Substitutions in a minibinder against a DUF6794 domain protein

The starting design was a 63-residue helical minibinder modelled against a DUF6794 domain-containing protein from a Saprospiraceae bacterium. All structures and outcomes here are computed predictions, untested by experiment.

Target sequence: MVRSTKYIILALIVSCCSYLNGQNLVSTQAEYDSLYAINIKLTKINDVYIPKDLEDAHRRILKLTPASSIKKFKMGEELSVCEKLHFGIGRWMIYNWNFYDGSRLSHFLKQKGLLHPDDMAQFILRTLHKHLNKKEIDEKEIVEYLADKRKKAMEKKRNR

Starting binder sequence: MLKFKDEEEYQRYLAFKEEVKKAVKKYGLKGDFERLQVAVFWKSSDYDVTKEIMDQVVKEVLG

Computed backbone of the complex, before any changes:
């Protein structure tokens, strides 16, 4: 029991901190490519089940999430609530589903045109919100929205 | 030492801390650490707490 408590603390701290430092753990592009090729075939990474596609990711989120949190999520305005949740469940997904170093889920999402881990998390949340509210899901529209938003944010940083 | 912007933020911190304690009792003692983590991250957004508050509560409850 005490060992499990220490593990929980370490895992939460690593989740919050490794986002800032994880990109320096691989010293060469060749090492990154080799690890990526392995990671995208794994059903589990660090003892965490990795969803295989979008529908599986939605099922996993719904299975793991408290009902009261799903209710609040469903009732919120789509763009607002998904942006707010980026720093909650969004960061959890990015870390635990290995979006920076590669996983079968991030690979699947890359094939849809989602190249940045933040956009992968937002895509999952935006599509889940539409699904729960029984709305039509235009995946291409969401991908294009996220790409355009990222492009504009990068232009603002360069013009400063 | 954690400092709060106002009384409302302090009350959100207290409410979030109680939710983390509930999640530990429900999931953590049974070894369901994935559900515990997911619950903590969702509740941090539900109660509109900062990353600093979330990290401090986790340390206080789980440390």
């Amino acid at each position: 029991m005490v060992r499990s408590t220490k593990y929980i603390i370490l895992a939460l701290i690593v989740s919050c901190c490794s986002y800032l430092n994880g990109q320096n753990l691989v010293s060469t592009q060749a090492e990154y490519d080799s690890l990526y090729a392995i990671n995208i075939k794994l059903t589990k990474i660090n003892d965490v089940y990795i969803p295989k596609d979008l529908e599986d990711a939605h099922r996993r989120i719904l299975k793991l999430t408290p009902a009261s949190s799903i209710k609040k999520f469903k009732m919120g305005e789509e763009l607002s609530v998904c942006e707010k949740l980026h720093f909650g469940i969004g960061r959890w997904m990015i870390y635990n589903w290995n979006f920076y170093d590669g996983s079968r889920l991030s690979h699947f999402l890359k094939q849809k045109g989602l190249l940045h881990p933040d956009d992968m998390a937002q895509f999952i949340l935006r599509t889940l919100h539409k699904h729960l509210n029984k709305k039509e899901i235009d995946e291409k529209e969401i991908v294009e929205y996220l790409a355009d938003k990222r492009k504009k944010a990068m232009e603002k940083k360069r013009n400063r | 030492m954690l400092k709060f912007k106002d009384e409302e933020e302090y009350q959100r911190y207290l409410a979030f801390k109680e939710e983390v304690k509930k999640a530990v009792k429900k999931y953590g003692l049974k070894g369901d650490f994935e559900r515990l983590q997911v619950a903590v991250f969702w509740k941090s957004s539900d109660y509109d707490v900062t990353k600093e508050i979330m990290d401090q509560v986790v340390k206080e409850v789980l440390g």

The binder sat mainly on its second helix. Its Trp42 lay among target Thr65, Ser69, Ile70, Phe73, Leu85 and Ile89, and its Val38 and Phe41 both met target Trp92. Binder Glu34 formed a salt bridge with target Arg60, and binder Arg35 hydrogen-bonded to the backbone of target Lys63. Each variant was compared with the parent, the best design up to that point.

For p.Leu29Ala with p.Gln37Glu, the predicted outcome was a gain of affinity. Glu37 kept the glutamine's hydrogen bond to target Trp92 but lay against target Leu10 instead of Leu12. The pose shifted, bringing binder Phe33 and Leu36 onto target Tyr7, which Ala29 only grazed. Neither substitution could be credited alone, and both were carried forward.

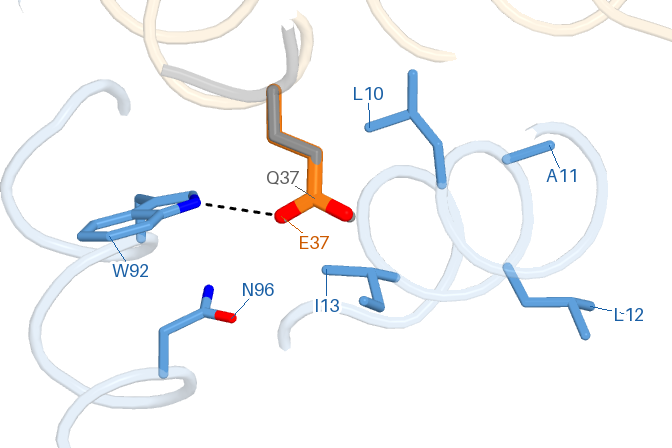
Position 37 in p.Gln37Glu near target Leu10, Leu12 and Trp92, with the old side chain gray, the new one orange and target residues blue. Each close-up shows one of several predicted models, with close polar atoms joined by dashes; a bond that most other predictions lack is treated as absent in the text.

With p.Glu37Ala and p.Gln56Glu, predicted affinity worsened. Alanine cannot accept the hydrogen bond from target Trp92, and it also lost contact with target Leu10. Binder position 56 stayed off the interface, so the shortening at 37 was the likelier cause.

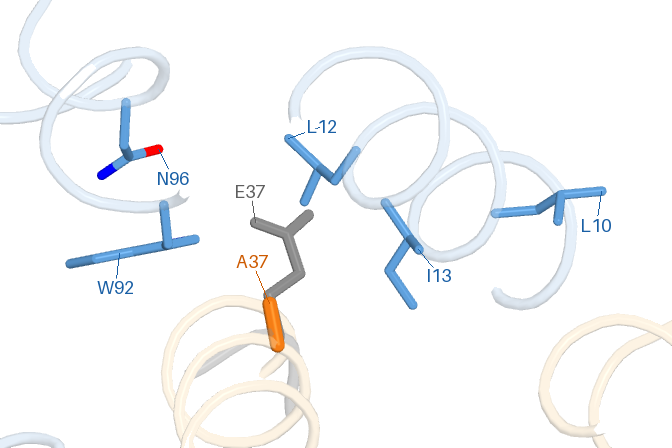
The p.Glu37Ala site with target Leu10, Ile13 and Trp92.

The variant carrying p.Arg35Tyr and p.Ala39Trp was predicted to bind far less strongly than the parent. No reliable pose emerged. Arg35 had bonded to the backbone of target Lys63 and Ala39 had rested on target Pro66, so two large rings may have crowded a close approach.

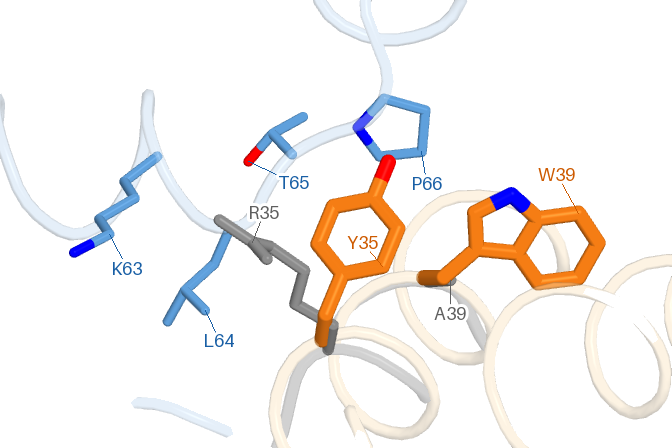
The p.Arg35Tyr and p.Ala39Trp sites beside target Lys63, Leu64 and Pro66.

Placing p.Asp48Phe and p.Leu62Ile in the binder weakened predicted binding. In the loop, Phe48 touched target Lys84 just as the aspartate had. On the third helix, Ile62 met target Thr5 in a shifted pose, giving up the leucine's contacts with target Tyr7 and Leu10. That exchange may have been the cost.

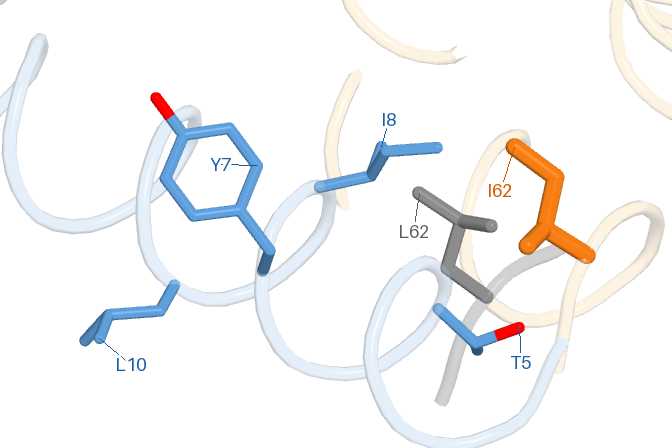
The p.Leu62Ile site with target Thr5, Tyr7 and Leu10.

The combination of p.Ala29Pro, p.Glu34Leu and p.Arg35Ala was classed as strongly affinity-reducing in the prediction. The complex could not be placed with confidence. The side chains that had bonded to target Arg60 and Lys63 were both gone, and proline may also have disturbed the binder's first helix.

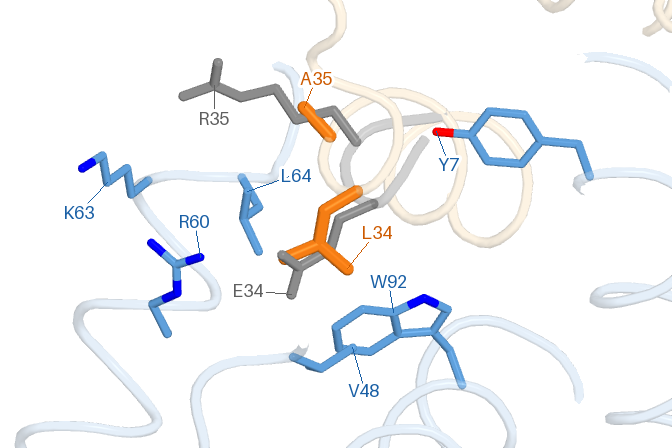
The p.Glu34Leu and p.Arg35Ala sites near target Arg60, Lys63, Leu64 and Trp92.

Together, p.Ser44Pro, p.Ser45Val and p.Met54Phe improved predicted binding. Ser44 had scarcely reached the target, whereas Pro44 lay on target Phe87 and made a backbone hydrogen bond to target Lys84. Val45 kept the serine's contact with target Leu85 and added Ser69, Lys72 and Phe73. Phe54 also met target Phe87, where the methionine had touched target Val14.

As the pose shifted, binder Phe41 gained a backbone hydrogen bond with target Ile89, while binder Phe33 and Leu36 left target Tyr7. Better nonpolar coverage around target Phe73, Leu85 and Phe87 plausibly explained the gain. All three substitutions entered the parent.

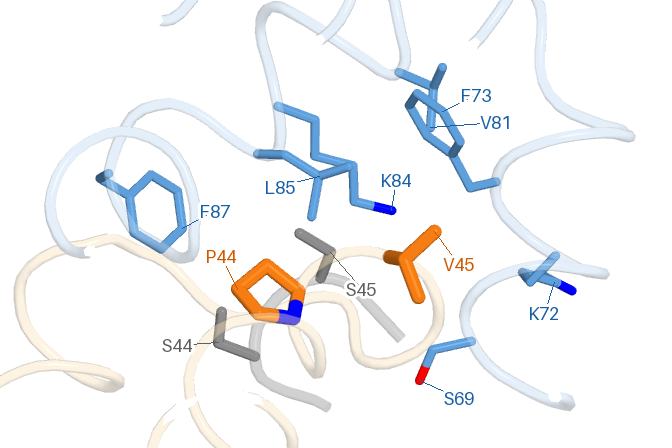
The p.Ser45Val and p.Ser44Pro sites with target Phe73, Lys84, Leu85 and Phe87, the old binder overlaid on the new pose.

For p.Glu34Lys with p.Val45Arg, the prediction was a large loss of affinity. No dependable pose was found. Lysine put a positive charge where Glu34 had paired with target Arg60, and arginine put another where valine had fitted beside target Lys72 and Phe73. Either could have been repelled.

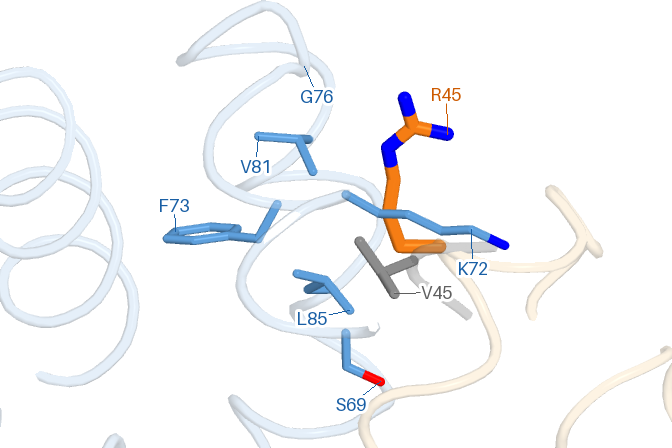
The p.Val45Arg site among target Ser69, Lys72, Phe73 and Leu85.

With p.Val45Gly, p.Thr50Leu and p.Phe54Tyr, modelled affinity fell sharply. The binding mode became uncertain. Glycine removed the side chain that had covered target Phe73 and Leu85, and it tends to loosen helices. The other two substitutions altered residues next to target Phe87, so the cause could not be isolated.

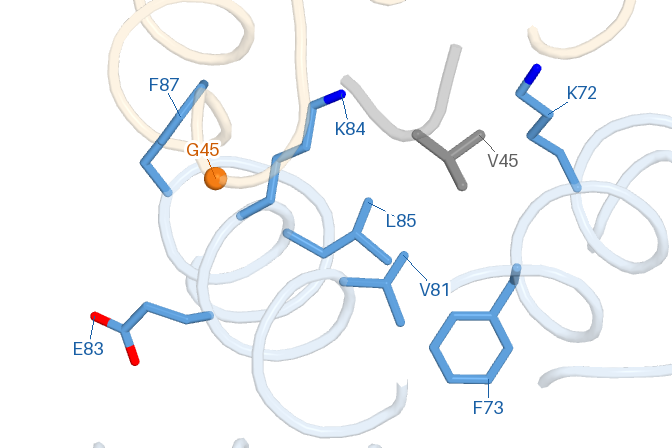
The p.Val45Gly site near target Lys72, Phe73 and Leu85, the variant overlaid on the earlier design's pose.

The variant with p.Glu37Gln and p.Phe41Met was expected to bind much less strongly than the parent. Glu37, only loosely engaged in this parent, gave way to a glutamine that hydrogen-bonded to target Trp92 and the backbone of target Lys6. Met41 kept the phenylalanine's contacts and added target Leu10 as the pose shifted. These contacts did not explain the loss.

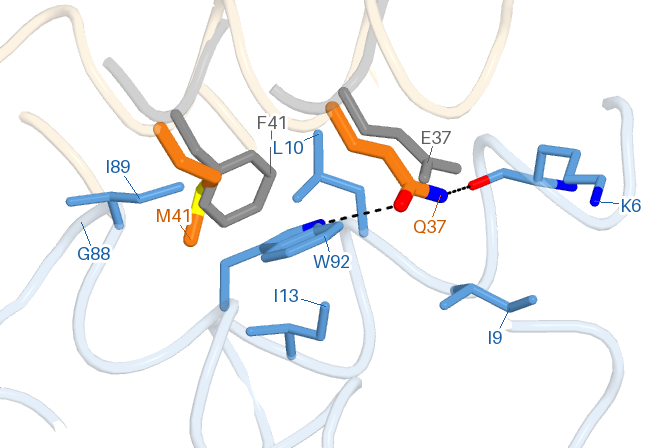
The p.Phe41Met and p.Glu37Gln sites with target Lys6, Leu10, Ile89 and Trp92.

Introducing p.Arg35Ile and p.Pro44Glu greatly weakened predicted binding. The model gave no trustworthy pose. Isoleucine could not replace the arginine's hydrogen bond to target Lys63, and glutamate put a charge where proline had lain on target Phe87. Both may have contributed.

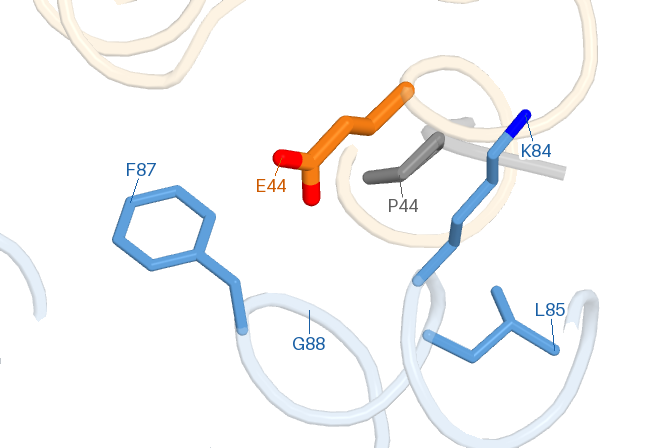
The p.Pro44Glu site beside target Lys84, Leu85 and Phe87.

The pair p.Ala23Lys and p.Phe33Tyr was predicted to be strongly affinity-reducing. Position 23 stayed away from the target, and Tyr33 lost only faint contacts with target Arg3 and Ser4. The pose shifted, however, and binder Trp42 lost its hydrogen bond to target Thr65 while binder Phe41 left target Gly88 and Ile89. Why such peripheral substitutions moved the binder was unclear.

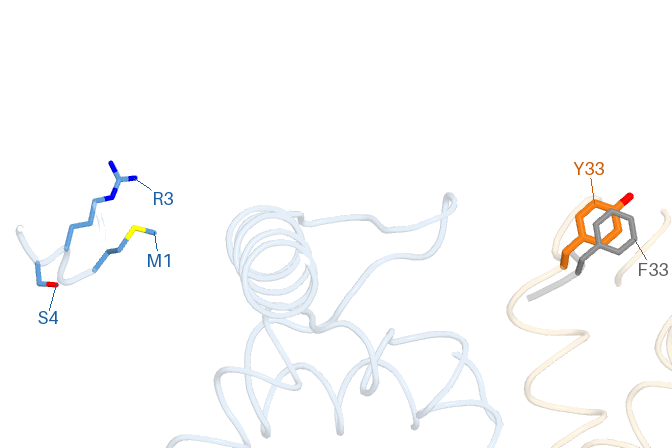
The p.Phe33Tyr site with target Met1, Arg3 and Ser4.

The computed effect of p.Glu37Val, p.Trp42Met and p.Pro44Ile was to reduce binding greatly. No pose was convincing. Methionine could neither fill the tryptophan's broad pocket nor donate its hydrogen bond to target Thr65. That was a likely cause, although the other two substitutions could have shared in it.

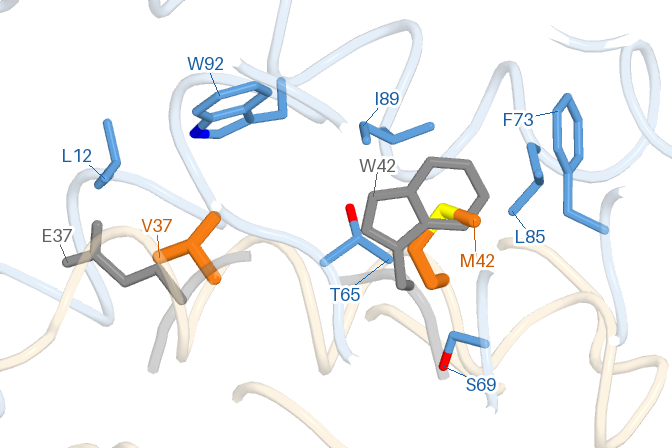
The p.Trp42Met and p.Glu37Val sites with target Thr65, Phe73, Leu85, Ile89 and Trp92.

For p.Glu37Asp, p.Phe54Tyr and p.Leu62Val, the predicted outcome was a large loss of affinity. The binder's placement was unreliable. In the parent, Glu37 had only brushed the target and Leu62 had made no lasting contact, so old contacts explained little. Tyrosine's hydroxyl may have suited the site by target Phe87 poorly, but it was never tested alone.

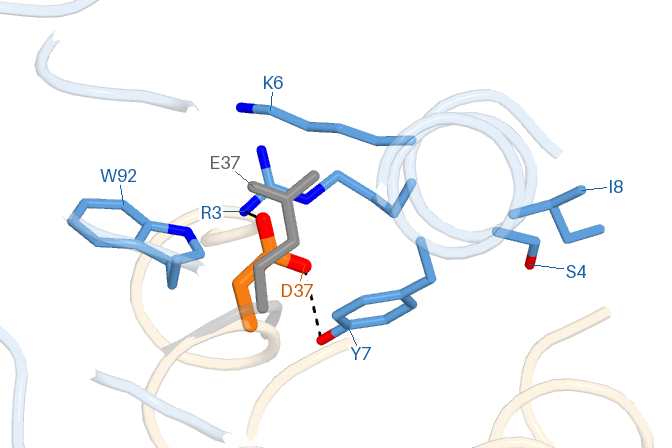
The p.Glu37Asp site near target Arg3, Ser4, Ile8 and Trp92.

With p.Glu34Asp, p.Glu37Met and p.Asp55Leu, predicted affinity worsened greatly. The model did not settle on a credible complex. Leucine removed Asp55's salt bridge with target Arg91, and the shorter aspartate at 34 may have fallen short of target Arg60. Position 37 also lost its charge.

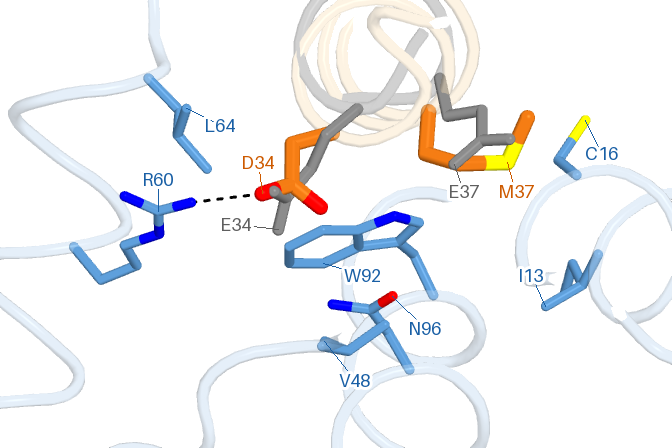
The p.Glu37Met and p.Glu34Asp sites with target Arg60, Leu64 and Trp92.

The variant carrying p.Pro44Ala and p.Lys51Ala was predicted to bind far more weakly than the parent. Both original residues had lain on target Phe87, and neither alanine held a contact. The pose shifted, and binder Phe41 lost its backbone bond with target Ile89. Removing Lys51's charge from beside target Arg91 apparently did not make up for the lost packing.

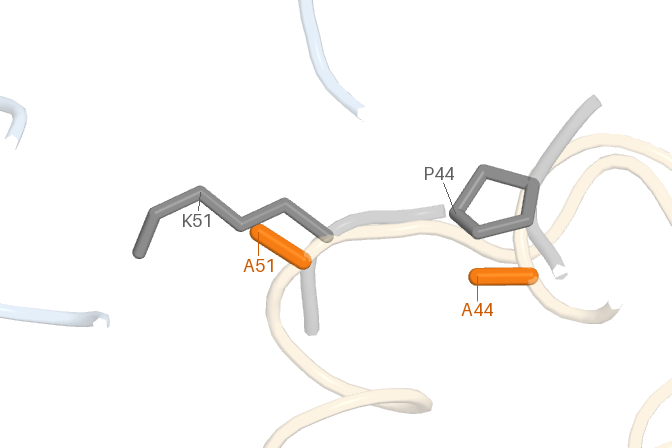
The p.Pro44Ala and p.Lys51Ala sites, the old binder overlaid on the new pose, with no target residue near enough to draw.

At the binder's C terminus, p.Leu62Met and p.Gly63Ile strengthened predicted binding. Neither position had held a stable contact in the parent. Now Met62 lay on target Leu10, and Ile63 on target Leu10 and Ala11. In the shifted pose, binder Phe41 reached target Leu10 and Ile13, and binder Asp55 reached target Val14. Covering this hydrophobic face probably accounted for the gain, and both substitutions were kept.

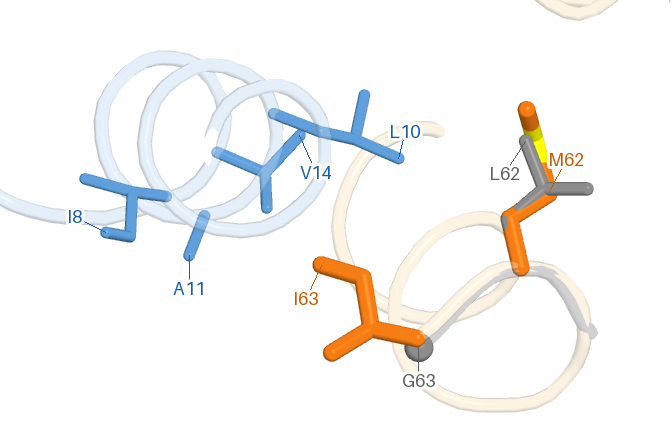
The p.Gly63Ile and p.Leu62Met sites with target Leu10, Ala11 and Val14.

The pair p.Met62Tyr and p.Ile63Leu was classed as strongly affinity-reducing in the model. Both positions lost hold of target Leu10, and binder Phe41 came away from target Leu10 and Ile13 as the pose moved. This suggested that side-chain shape mattered here as well as hydrophobicity.

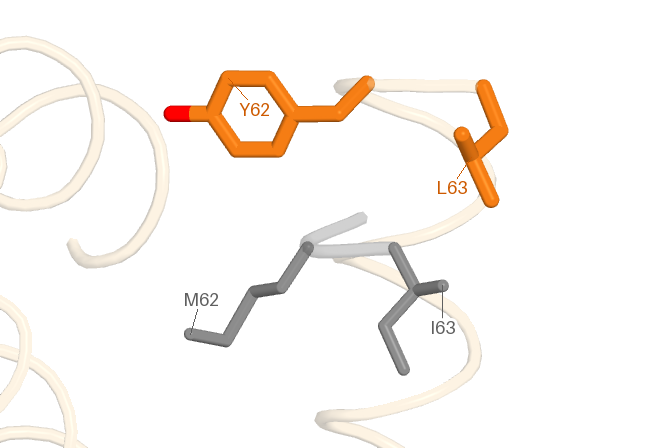
The p.Ile63Leu and p.Met62Tyr sites, the old binder overlaid on the new pose, with no target residue near enough to draw.

The best design overall carried p.Leu29Ala, p.Gln37Glu, p.Ser44Pro, p.Ser45Val, p.Met54Phe, p.Leu62Met and p.Gly63Ile. It was predicted to bind far better than the starting design, with a confidently modelled interface.

Final binder sequence: MLKFKDEEEYQRYLAFKEEVKKAVKKYGAKGDFERLEVAVFWKPVDYDVTKEIFDQVVKEVMI

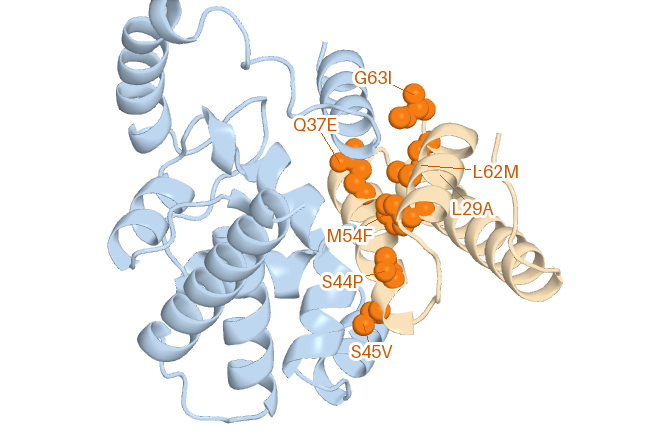
The whole final complex, with the target pale blue, the binder pale orange and side chains that differ from the start as orange spheres.

The predictions favored a nonpolar core on the binder's second helix: Trp42 in the pocket around target Phe73, Leu85 and Ile89, Val38 and Phe41 against target Trp92, and a compact valine at 45. They favored covering target Phe87 with binder Pro44, Lys51 and Phe54, and the target's Leu10, Ala11 and Val14 face with binder Val58, Met62 and Ile63.

Around that core, they favored acidic binder residues facing basic target ones: Glu34 with Arg60, Asp55 with Arg91, and Glu37, which in the final design paired with Lys6 and bonded to Trp92. Binder Arg35 supplied the bond to the backbone of target Lys63.

They disfavored replacing these polar partners, shrinking Trp42, giving up Pro44, placing arginine or glycine at 45, adding a large ring at 39, and using tyrosine at 33, 54 or 62. Since every variant combined substitutions, these preferences remained inferences about each position.